Biochemist: An exposed isoleucine on a helix marks this site on the ribosomal protein eL8/eL30/eS12/Gadd45 domain-containing protein from Gemmatimonadota.

The target is: MKKVLSLIGLGYRAGNVSIGVERVRDDLRAGRTYCVVVAEDASTRAHDKAVRLAIARGIPVIRGPSAQVLGAELGKPPVMVVGMRDRGLTDGILSLELEAVRR

The starting nanobody is: QVQLVESGGGSVQAGGSLRLSCAASGRTEDILFYAWFRQAPGKERENVAVIFRASDITYYAESVKGRFTISRDNAKNTVYLQMNSLKPEDTAVYYCAAYVVRLDSSGRARFQAYWGQGTQVTVSS

The two are predicted to dock like this:
Amino acid sequence: MKKVLSLIGLGYRAGNVSIGVERVRDDLRAGRTYCVVVAEDASTRAHDKAVRLAIARGIPVIRGPSAQVLGAELGKPPVMVVGMRDRGLTDGILSLELEAVRR
Amino acid sequence: QVQLVESGGGSVQAGGSLRLSCAASGRTEDILFYAWFRQAPGKERENVAVIFRASDITYYAESVKGRFTISRDNAKNTVYLQMNSLKPEDTAVYYCAAYVVRLDSSGRARFQAYWGQGTQVTVSS
């Protein structure tokens, strides 16, 4: 989780992270999103439209940390969903997720 | 490689219930999440529900919230869709999908979907 969070932070500083449901959906429709990371918190209503669009387009959806932790990494209030616009960072995130799933 | 087999479809009157099952086999340990989709005649396939394999996170299409429940049994590698209060507009072929992360020959992680054959659900008024 900390390693995934670090990759998200790196992507954000490079201008390659979409923040929030509407920005993520816009980038998904434009074909710019390589994966979507969602906060682990209980409520899914605020971001379900972005998640379901990603799934319909074959874009991976990864469970992230809490919205508060995700927001803090980005220097923002709590963030429920982000989109990664960088393939290399996405490859790193997916590799970490594969290790976690196989445990 | 993952194989998916749906079952539980059929015909029912409006207001009735059905439970769909989807049994996964093969490299099921690589599955990140399962989804149910449906496709009515002449319409695009739409996502109905999603469940993560390693957590209790679920998502639902607005049109089915409160009526449909997705669940899983990881010991059996099976995902379920409980459909209550069925309406004629729920008539469709329902597909199970499993979304897998795998490493390609260059060592890069890739994301791939596997699909079942579909099961018909018909709701008469």

Structural biologist: Every structure and outcome here is computed, not measured. Numbering runs sequentially along each chain, without an antibody scheme. Mutations are in the binder, and each variant is compared with the baseline, the best design so far.

Biochemist: In CDR3, F111 rests on target loop residues G58, I59 and P60. Would F111Y hurt the binder's grip?

Structural biologist: Yes, predicted binding weakens sharply, and no reliable pose emerges. The added hydroxyl may be costly to bury against this nonpolar loop.

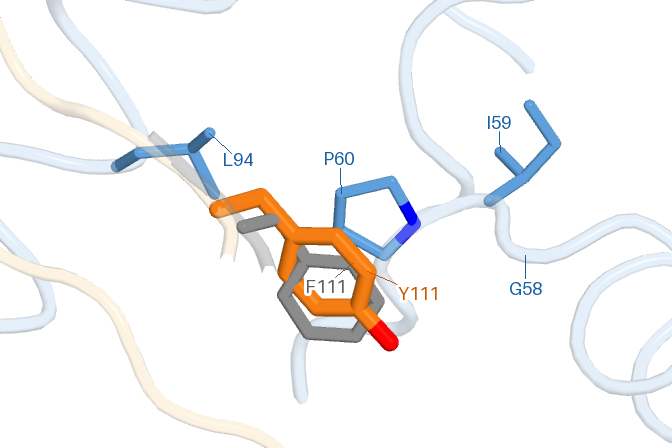
F111Y near target G58, I59 and P60, with the old side chain gray, the new one orange and target residues blue. Only one of the repeated predictions is pictured each time, with dashes for its possible hydrogen bonds; the text counts only contacts that most of the models share.

Biochemist: F52 in CDR2 lies against target strand residues V61 and R63. Is binding worse or better with F52W?

Structural biologist: Far worse, in the prediction. The binder has no convincing placement, perhaps because the larger indole lacks room among its present neighbours.

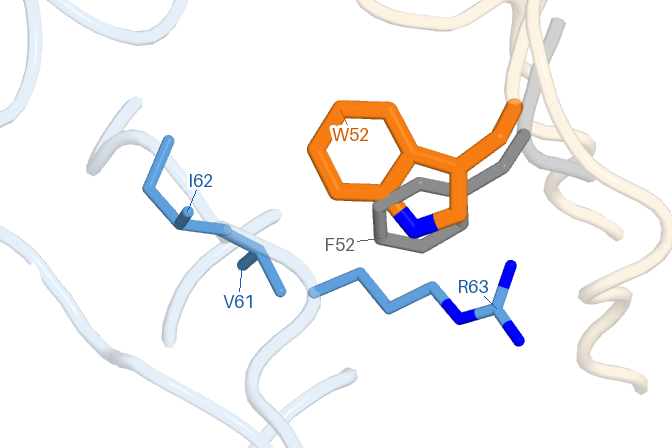
F52W beside target V61, I62 and R63.

Biochemist: CDR3's Y99 touches target I55 and hydrogen-bonds to its backbone. Should I prioritize Y99V?

Structural biologist: No, expected binding falls steeply, and the pose is uncertain. Valine has no hydroxyl and is probably too short to reach that isoleucine.

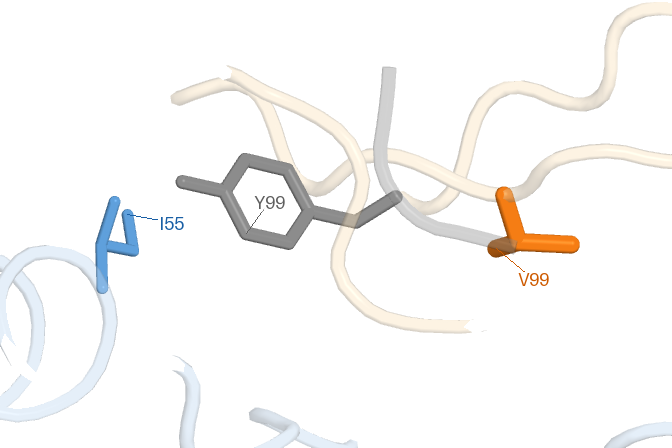
Y99V beside target I55.

Biochemist: A109 in CDR3 sits against target helix residues L94 and S95. Should A109H be avoided?

Structural biologist: Yes, modelled binding drops greatly, with no dependable complex. An imidazole probably cannot fit where a methyl group meets the helix.

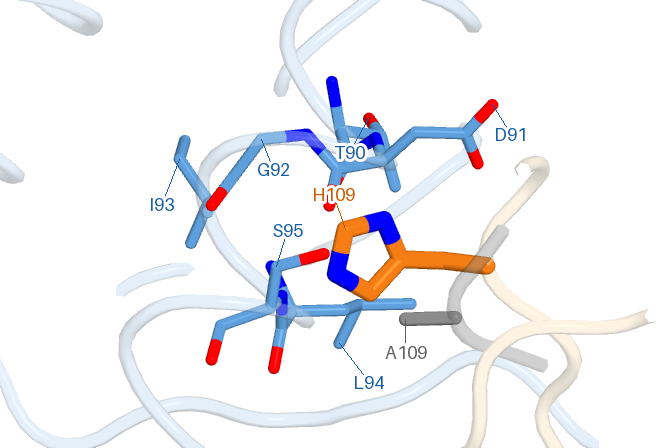
A109H laid onto the earlier pose, near target D91, L94 and S95.

Biochemist: CDR2's Y59 contacts target T44, H47, D48, V51 and R52, hydrogen-bonding to H47. Is Y59V harmful or helpful?

Structural biologist: Neither, apparently: the prediction is about level, so the baseline stays. Valine keeps target D48, V51 and R52, while binder N47 gains hydrogen bonds to that arginine and binder Y60 loses one. This rearrangement may offset the missing ring.

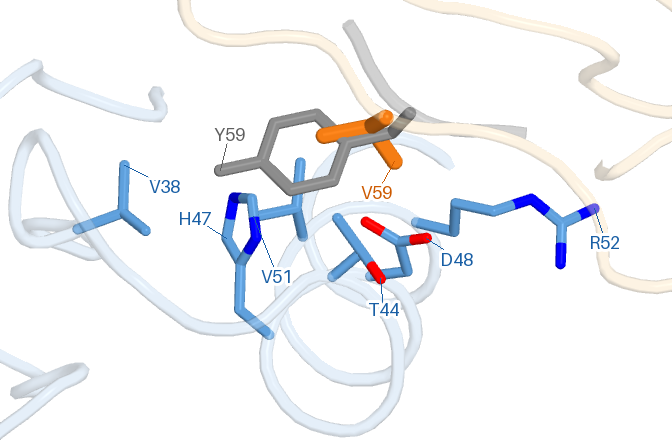
Y59V among target T44, H47, D48, V51 and R52.

Biochemist: I31 in CDR1 only grazes target V101, as S55 in CDR2 does target R63. Would I31T with S55Q hurt the grip?

Structural biologist: Yes, the pair is predicted to bind much more weakly, without a trustworthy pose. Such marginal contacts don't explain that, and neither mutation can be singled out.

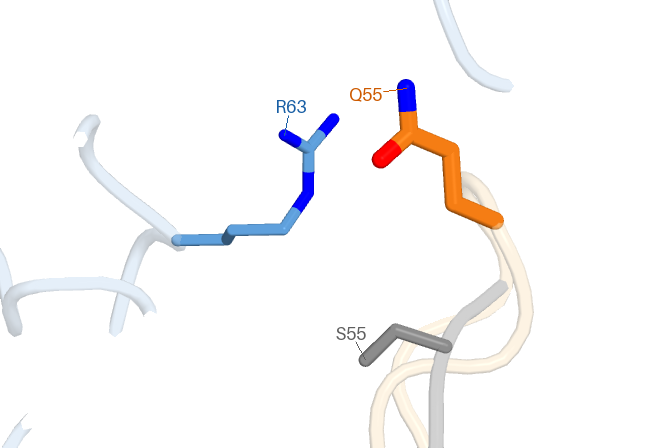
S55Q beside target R63.

Biochemist: Back to binder Y59, on the target helix around D48. Is binding worse or better with Y59E?

Structural biologist: Much worse, as computed, and the placement is unresolved. Since valine is tolerated, charge is the likelier problem: glutamate would sit near the target's acidic D48 and nonpolar V51.

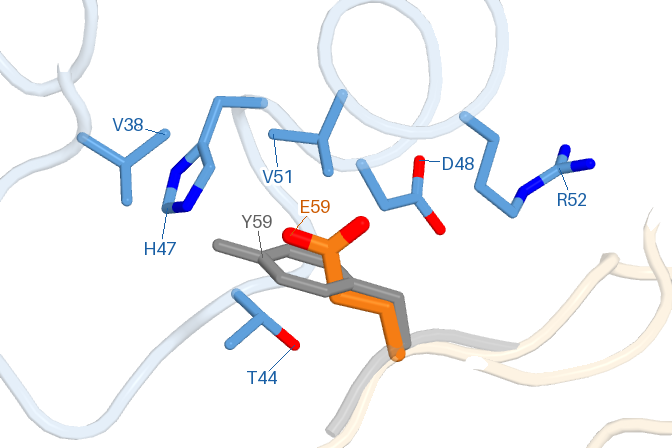
Y59E laid onto the earlier pose, near target D48, V51 and R52.

Biochemist: Binder Y99 both touches target I55 and bonds to its backbone. Should I prioritize Y99F?

Structural biologist: No, predicted binding falls a long way, with no clear pose. Only the hydroxyl is removed, which suggests its hydrogen bond matters in this baseline.

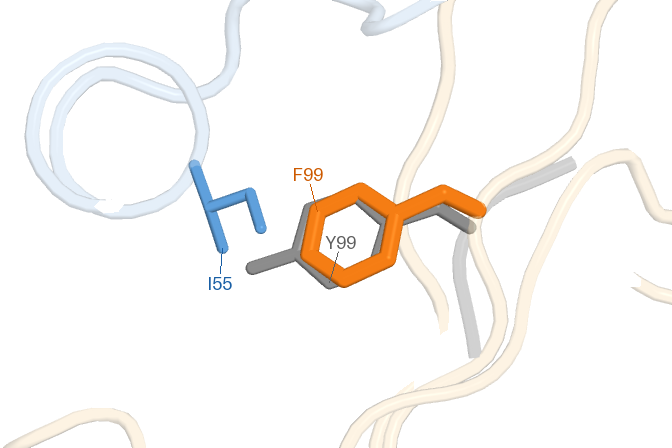
Y99F beside target I55.

Biochemist: Binder F111 covers the target loop from G58 to P60. Should F111K be avoided?

Structural biologist: Yes, expected binding drops heavily, and no credible complex appears. Taken with the tyrosine result, this suggests the loop prefers a wholly nonpolar partner.

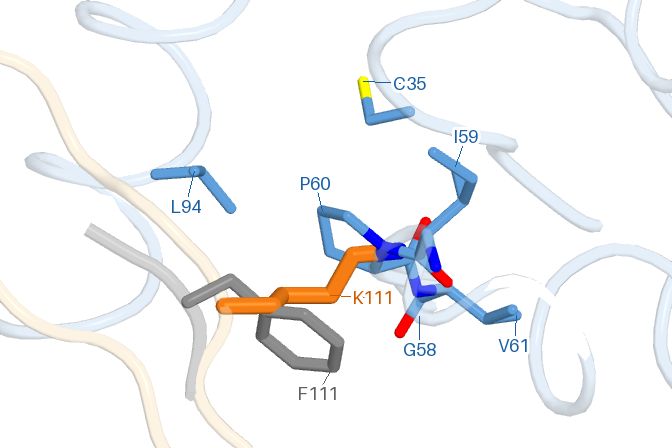
F111K laid onto the earlier pose, near target G58, I59 and P60.

Biochemist: R108 in CDR3 forms a salt bridge with target D91 but lies near the target's positive R87. Is R108L harmful or helpful?

Structural biologist: Very harmful, apparently, and the predicted pose is unreliable. Losing the salt bridge may cost more than relieving the repulsion saves.

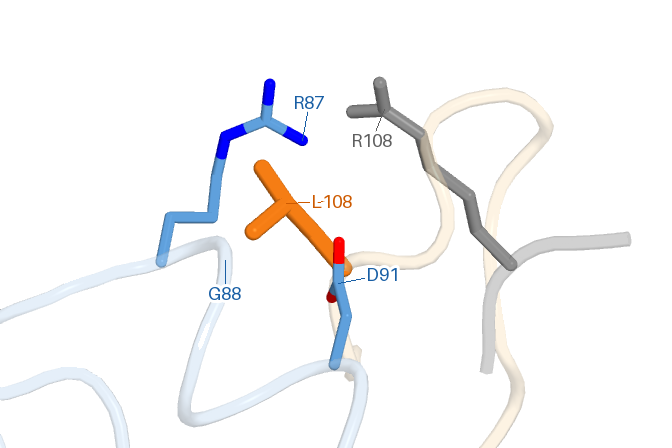
R108L laid onto the earlier pose, near target R87, G88 and D91.

Biochemist: A54 in CDR2 makes no consistent contact with the target. Would A54L hurt the grip?

Structural biologist: No, it is predicted to improve it, and this becomes the baseline. Leucine reaches target V101, probably extending the hydrophobic interface. Elsewhere, binder N47 replaces binder Y60 in hydrogen bonding to target R52.

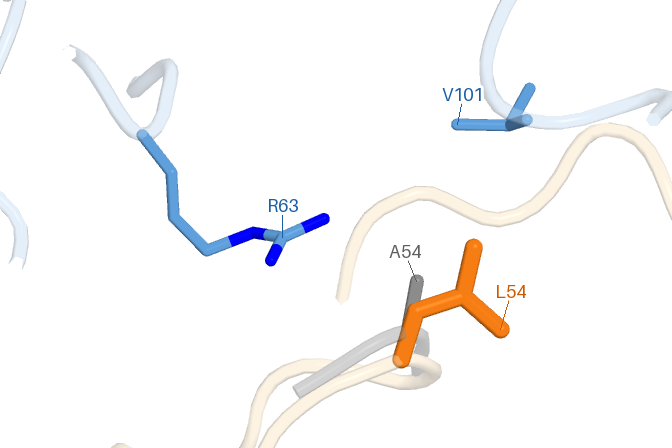
A54L near target R63 and V101.

Biochemist: F33 in CDR1 leans on target I55 and V61. Is binding worse or better with F33Y?

Structural biologist: Better, by prediction, so it joins A54L in the baseline. The ring keeps both contacts, and tyrosine adds a hydrogen bond to the backbone of target V61. Having a partner ready for the hydroxyl likely explains the gain.

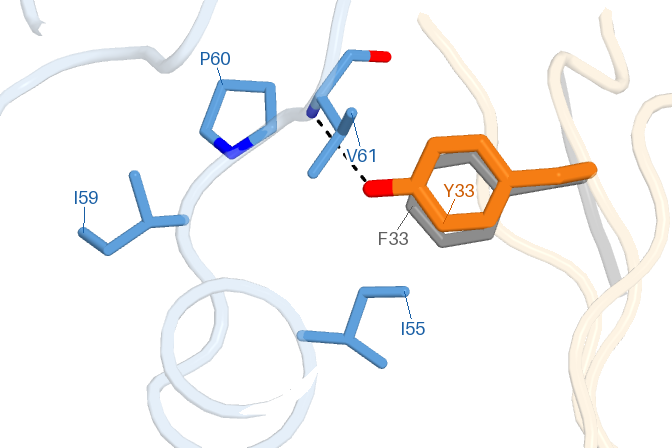
F33Y near target I55, I59, P60 and V61.

Biochemist: Binder Y59 still lies along the target helix from T44 to R52, and CDR3's R102 just brushes target L98. Should I prioritize Y59F with R102V?

Structural biologist: No, modelled binding falls. Phenylalanine meets target V38, D48 and V51 but leaves T44, H47 and R52, while the new valine has no lasting contact. Either mutation could be responsible.

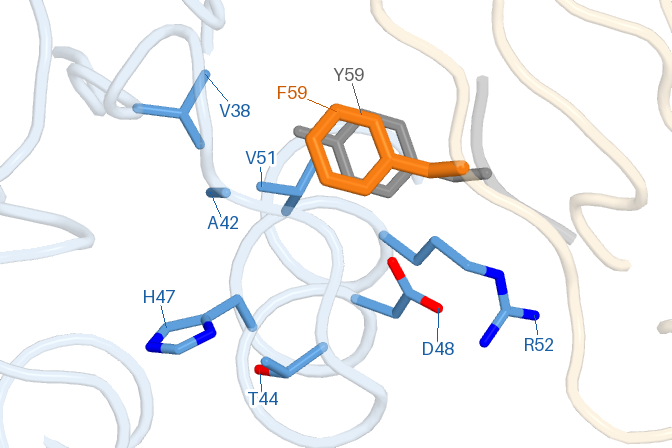
Y59F among target V38, T44, H47, D48, V51 and R52.

Biochemist: Binder Y33 now touches target I55 and V61 and bonds to the latter's backbone. Should Y33R be avoided?

Structural biologist: Yes, computed binding drops sharply, leaving no settled pose. A flexible, charged side chain is probably a poor substitute for a ring between those nonpolar residues.

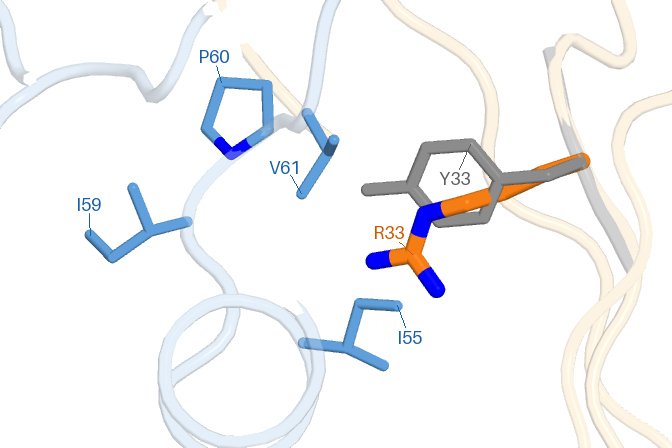
Y33R laid onto the earlier pose, near target I55 and V61.

Biochemist: In CDR2, F52 now contacts target V61, and I57 contacts target R63. Is F52W with I57A harmful or helpful?

Structural biologist: Helpful, apparently: predicted binding rises, and both enter the baseline. Tryptophan lies against target V61 and R63 and hydrogen-bonds to the V61 backbone, while alanine still touches R63. Binder E46 gains a salt bridge with target R52, though binder Y33 and V50 lose touch with target I55.

F52W alone fares badly in the starting design, so trimming binder position 57 may make room for the indole. But A54L and F33Y are also present now, and nothing isolates the cause.

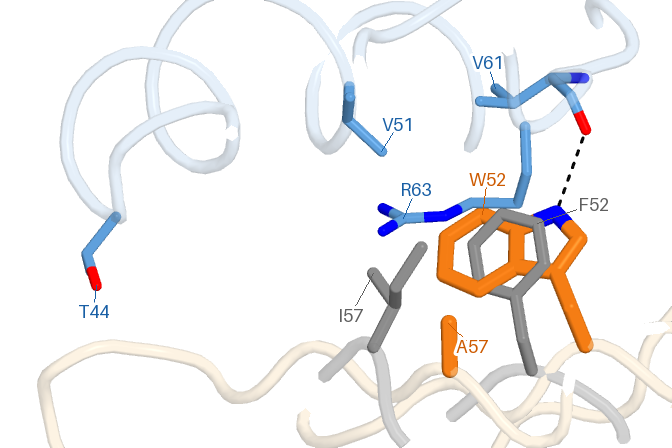
F52W and I57A with target T44, V51, V61 and R63.

Biochemist: Binder I31 skims target V101. Binder A109 touches target D91 and L94, with a hydrogen bond from its backbone to D91. Would I31V with A109P hurt the grip?

Structural biologist: No, predicted binding holds about steady, and the baseline stays. Valine still skims the target, and proline keeps both contacts but, lacking an amide hydrogen, loses the bond. Its compactness may explain why it fits where histidine seemingly doesn't.

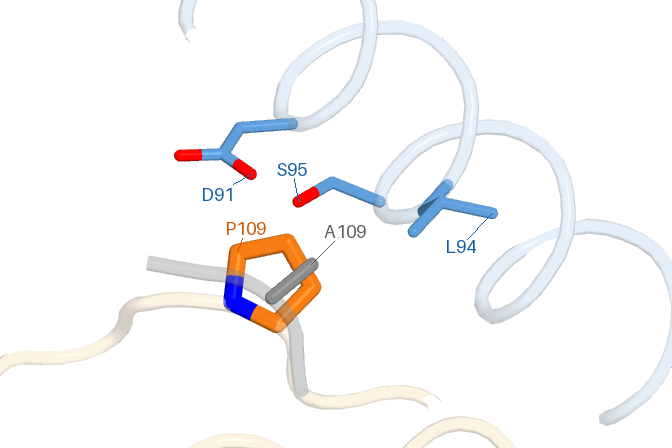
A109P beside target D91, L94 and S95.

Biochemist: In this baseline, binder Y99 hardly reaches target I55. Is binding worse or better with Y99P?

Structural biologist: Far worse in the model, with no secure placement. So faint a contact doesn't account for it. Proline may distort the base of CDR3, or the tyrosine may support that loop's shape.

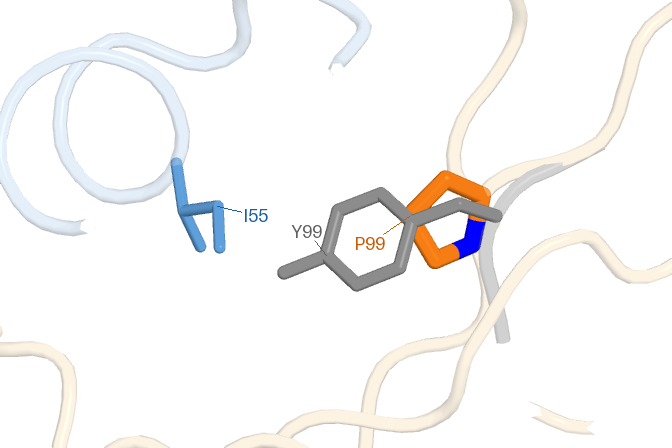
Y99P beside target I55.

Biochemist: Q112 in CDR3 has no stable contact with the target. Should I prioritize Q112D?

Structural biologist: No, expected binding falls greatly. Aspartate doesn't engage the target either, but binder W52 loses its bond to target V61, and binder D30 and L32 lose target L98 and V101, respectively. Some packing returns around target I55. The effect looks indirect, perhaps through a shift in CDR3.

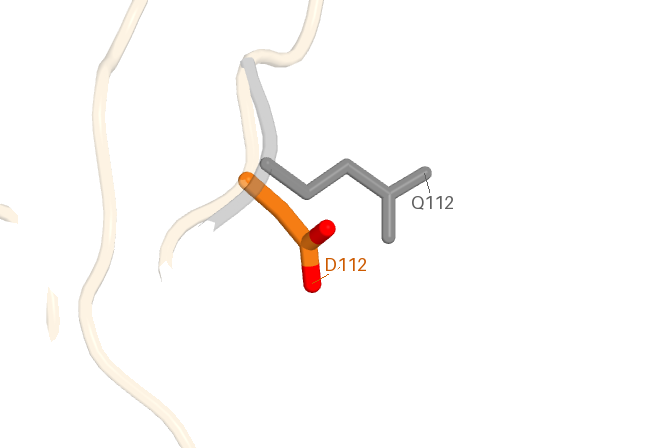
Q112D, with no target residue close enough to be drawn.

Biochemist: L32 in CDR1 nestles against target E97 and V101. Should L32Y be avoided?

Structural biologist: Yes, predicted binding drops steeply. Tyrosine keeps those contacts, adds target I62, and hydrogen-bonds to target E97 and the R63 backbone, so its own contacts don't explain the drop. Its bulk may displace other parts: binder D30 leaves target L98, binder L103 leaves target S95, and binder Y59 loses a hydrogen bond to target R52.

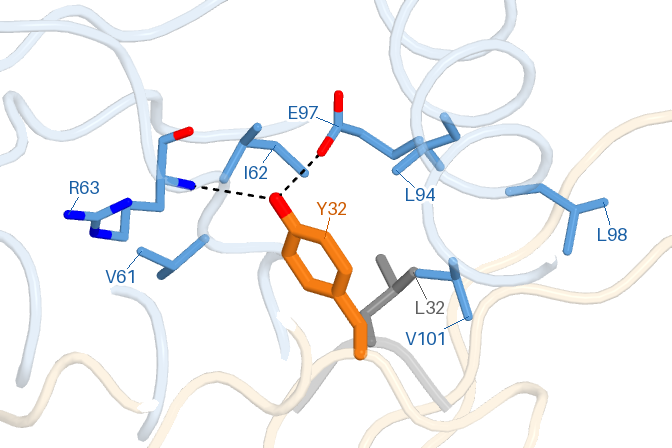
L32Y among target I62, R63, E97 and V101.

Biochemist: Which design comes out best?

Structural biologist: The one carrying F33Y, F52W, A54L and I57A. It has a confidently modelled interface and is predicted to bind far better than the start.

Its sequence is: QVQLVESGGGSVQAGGSLRLSCAASGRTEDILYYAWFRQAPGKERENVAVIWRLSDATYYAESVKGRFTISRDNAKNTVYLQMNSLKPEDTAVYYCAAYVVRLDSSGRARFQAYWGQGTQVTVSS

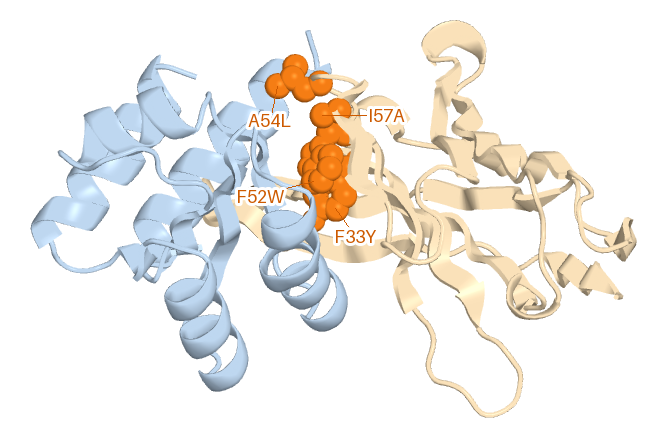
The whole final complex, target pale blue and binder pale orange, with side chains that differ from the start as orange spheres.

Biochemist: So what does this target want from a binder?

Structural biologist: The predictions favor aromatic hydrogen-bond donors facing the backbone of target V61: tyrosine at binder position 33, and tryptophan at 52 accompanied by a small residue at 57. Along the target helix from D91 to R102, they favor aliphatic packing from binder L32, L54, V101 and L103, with something compact at 109. The target loop around P60 suits phenylalanine at binder position 111. Binder Y99, R108 and Q112 are best kept, even though they make little direct contact in the final model, while position 59 accepts tyrosine or, in the starting design, valine.

On the binder, the predictions argue against arginine at 33, glutamate at 59, polar groups at 111, and bulky rings at 32 or 109. An added hydrogen bond seems to pay only when the rest of the interface can accommodate the side chain that brings it.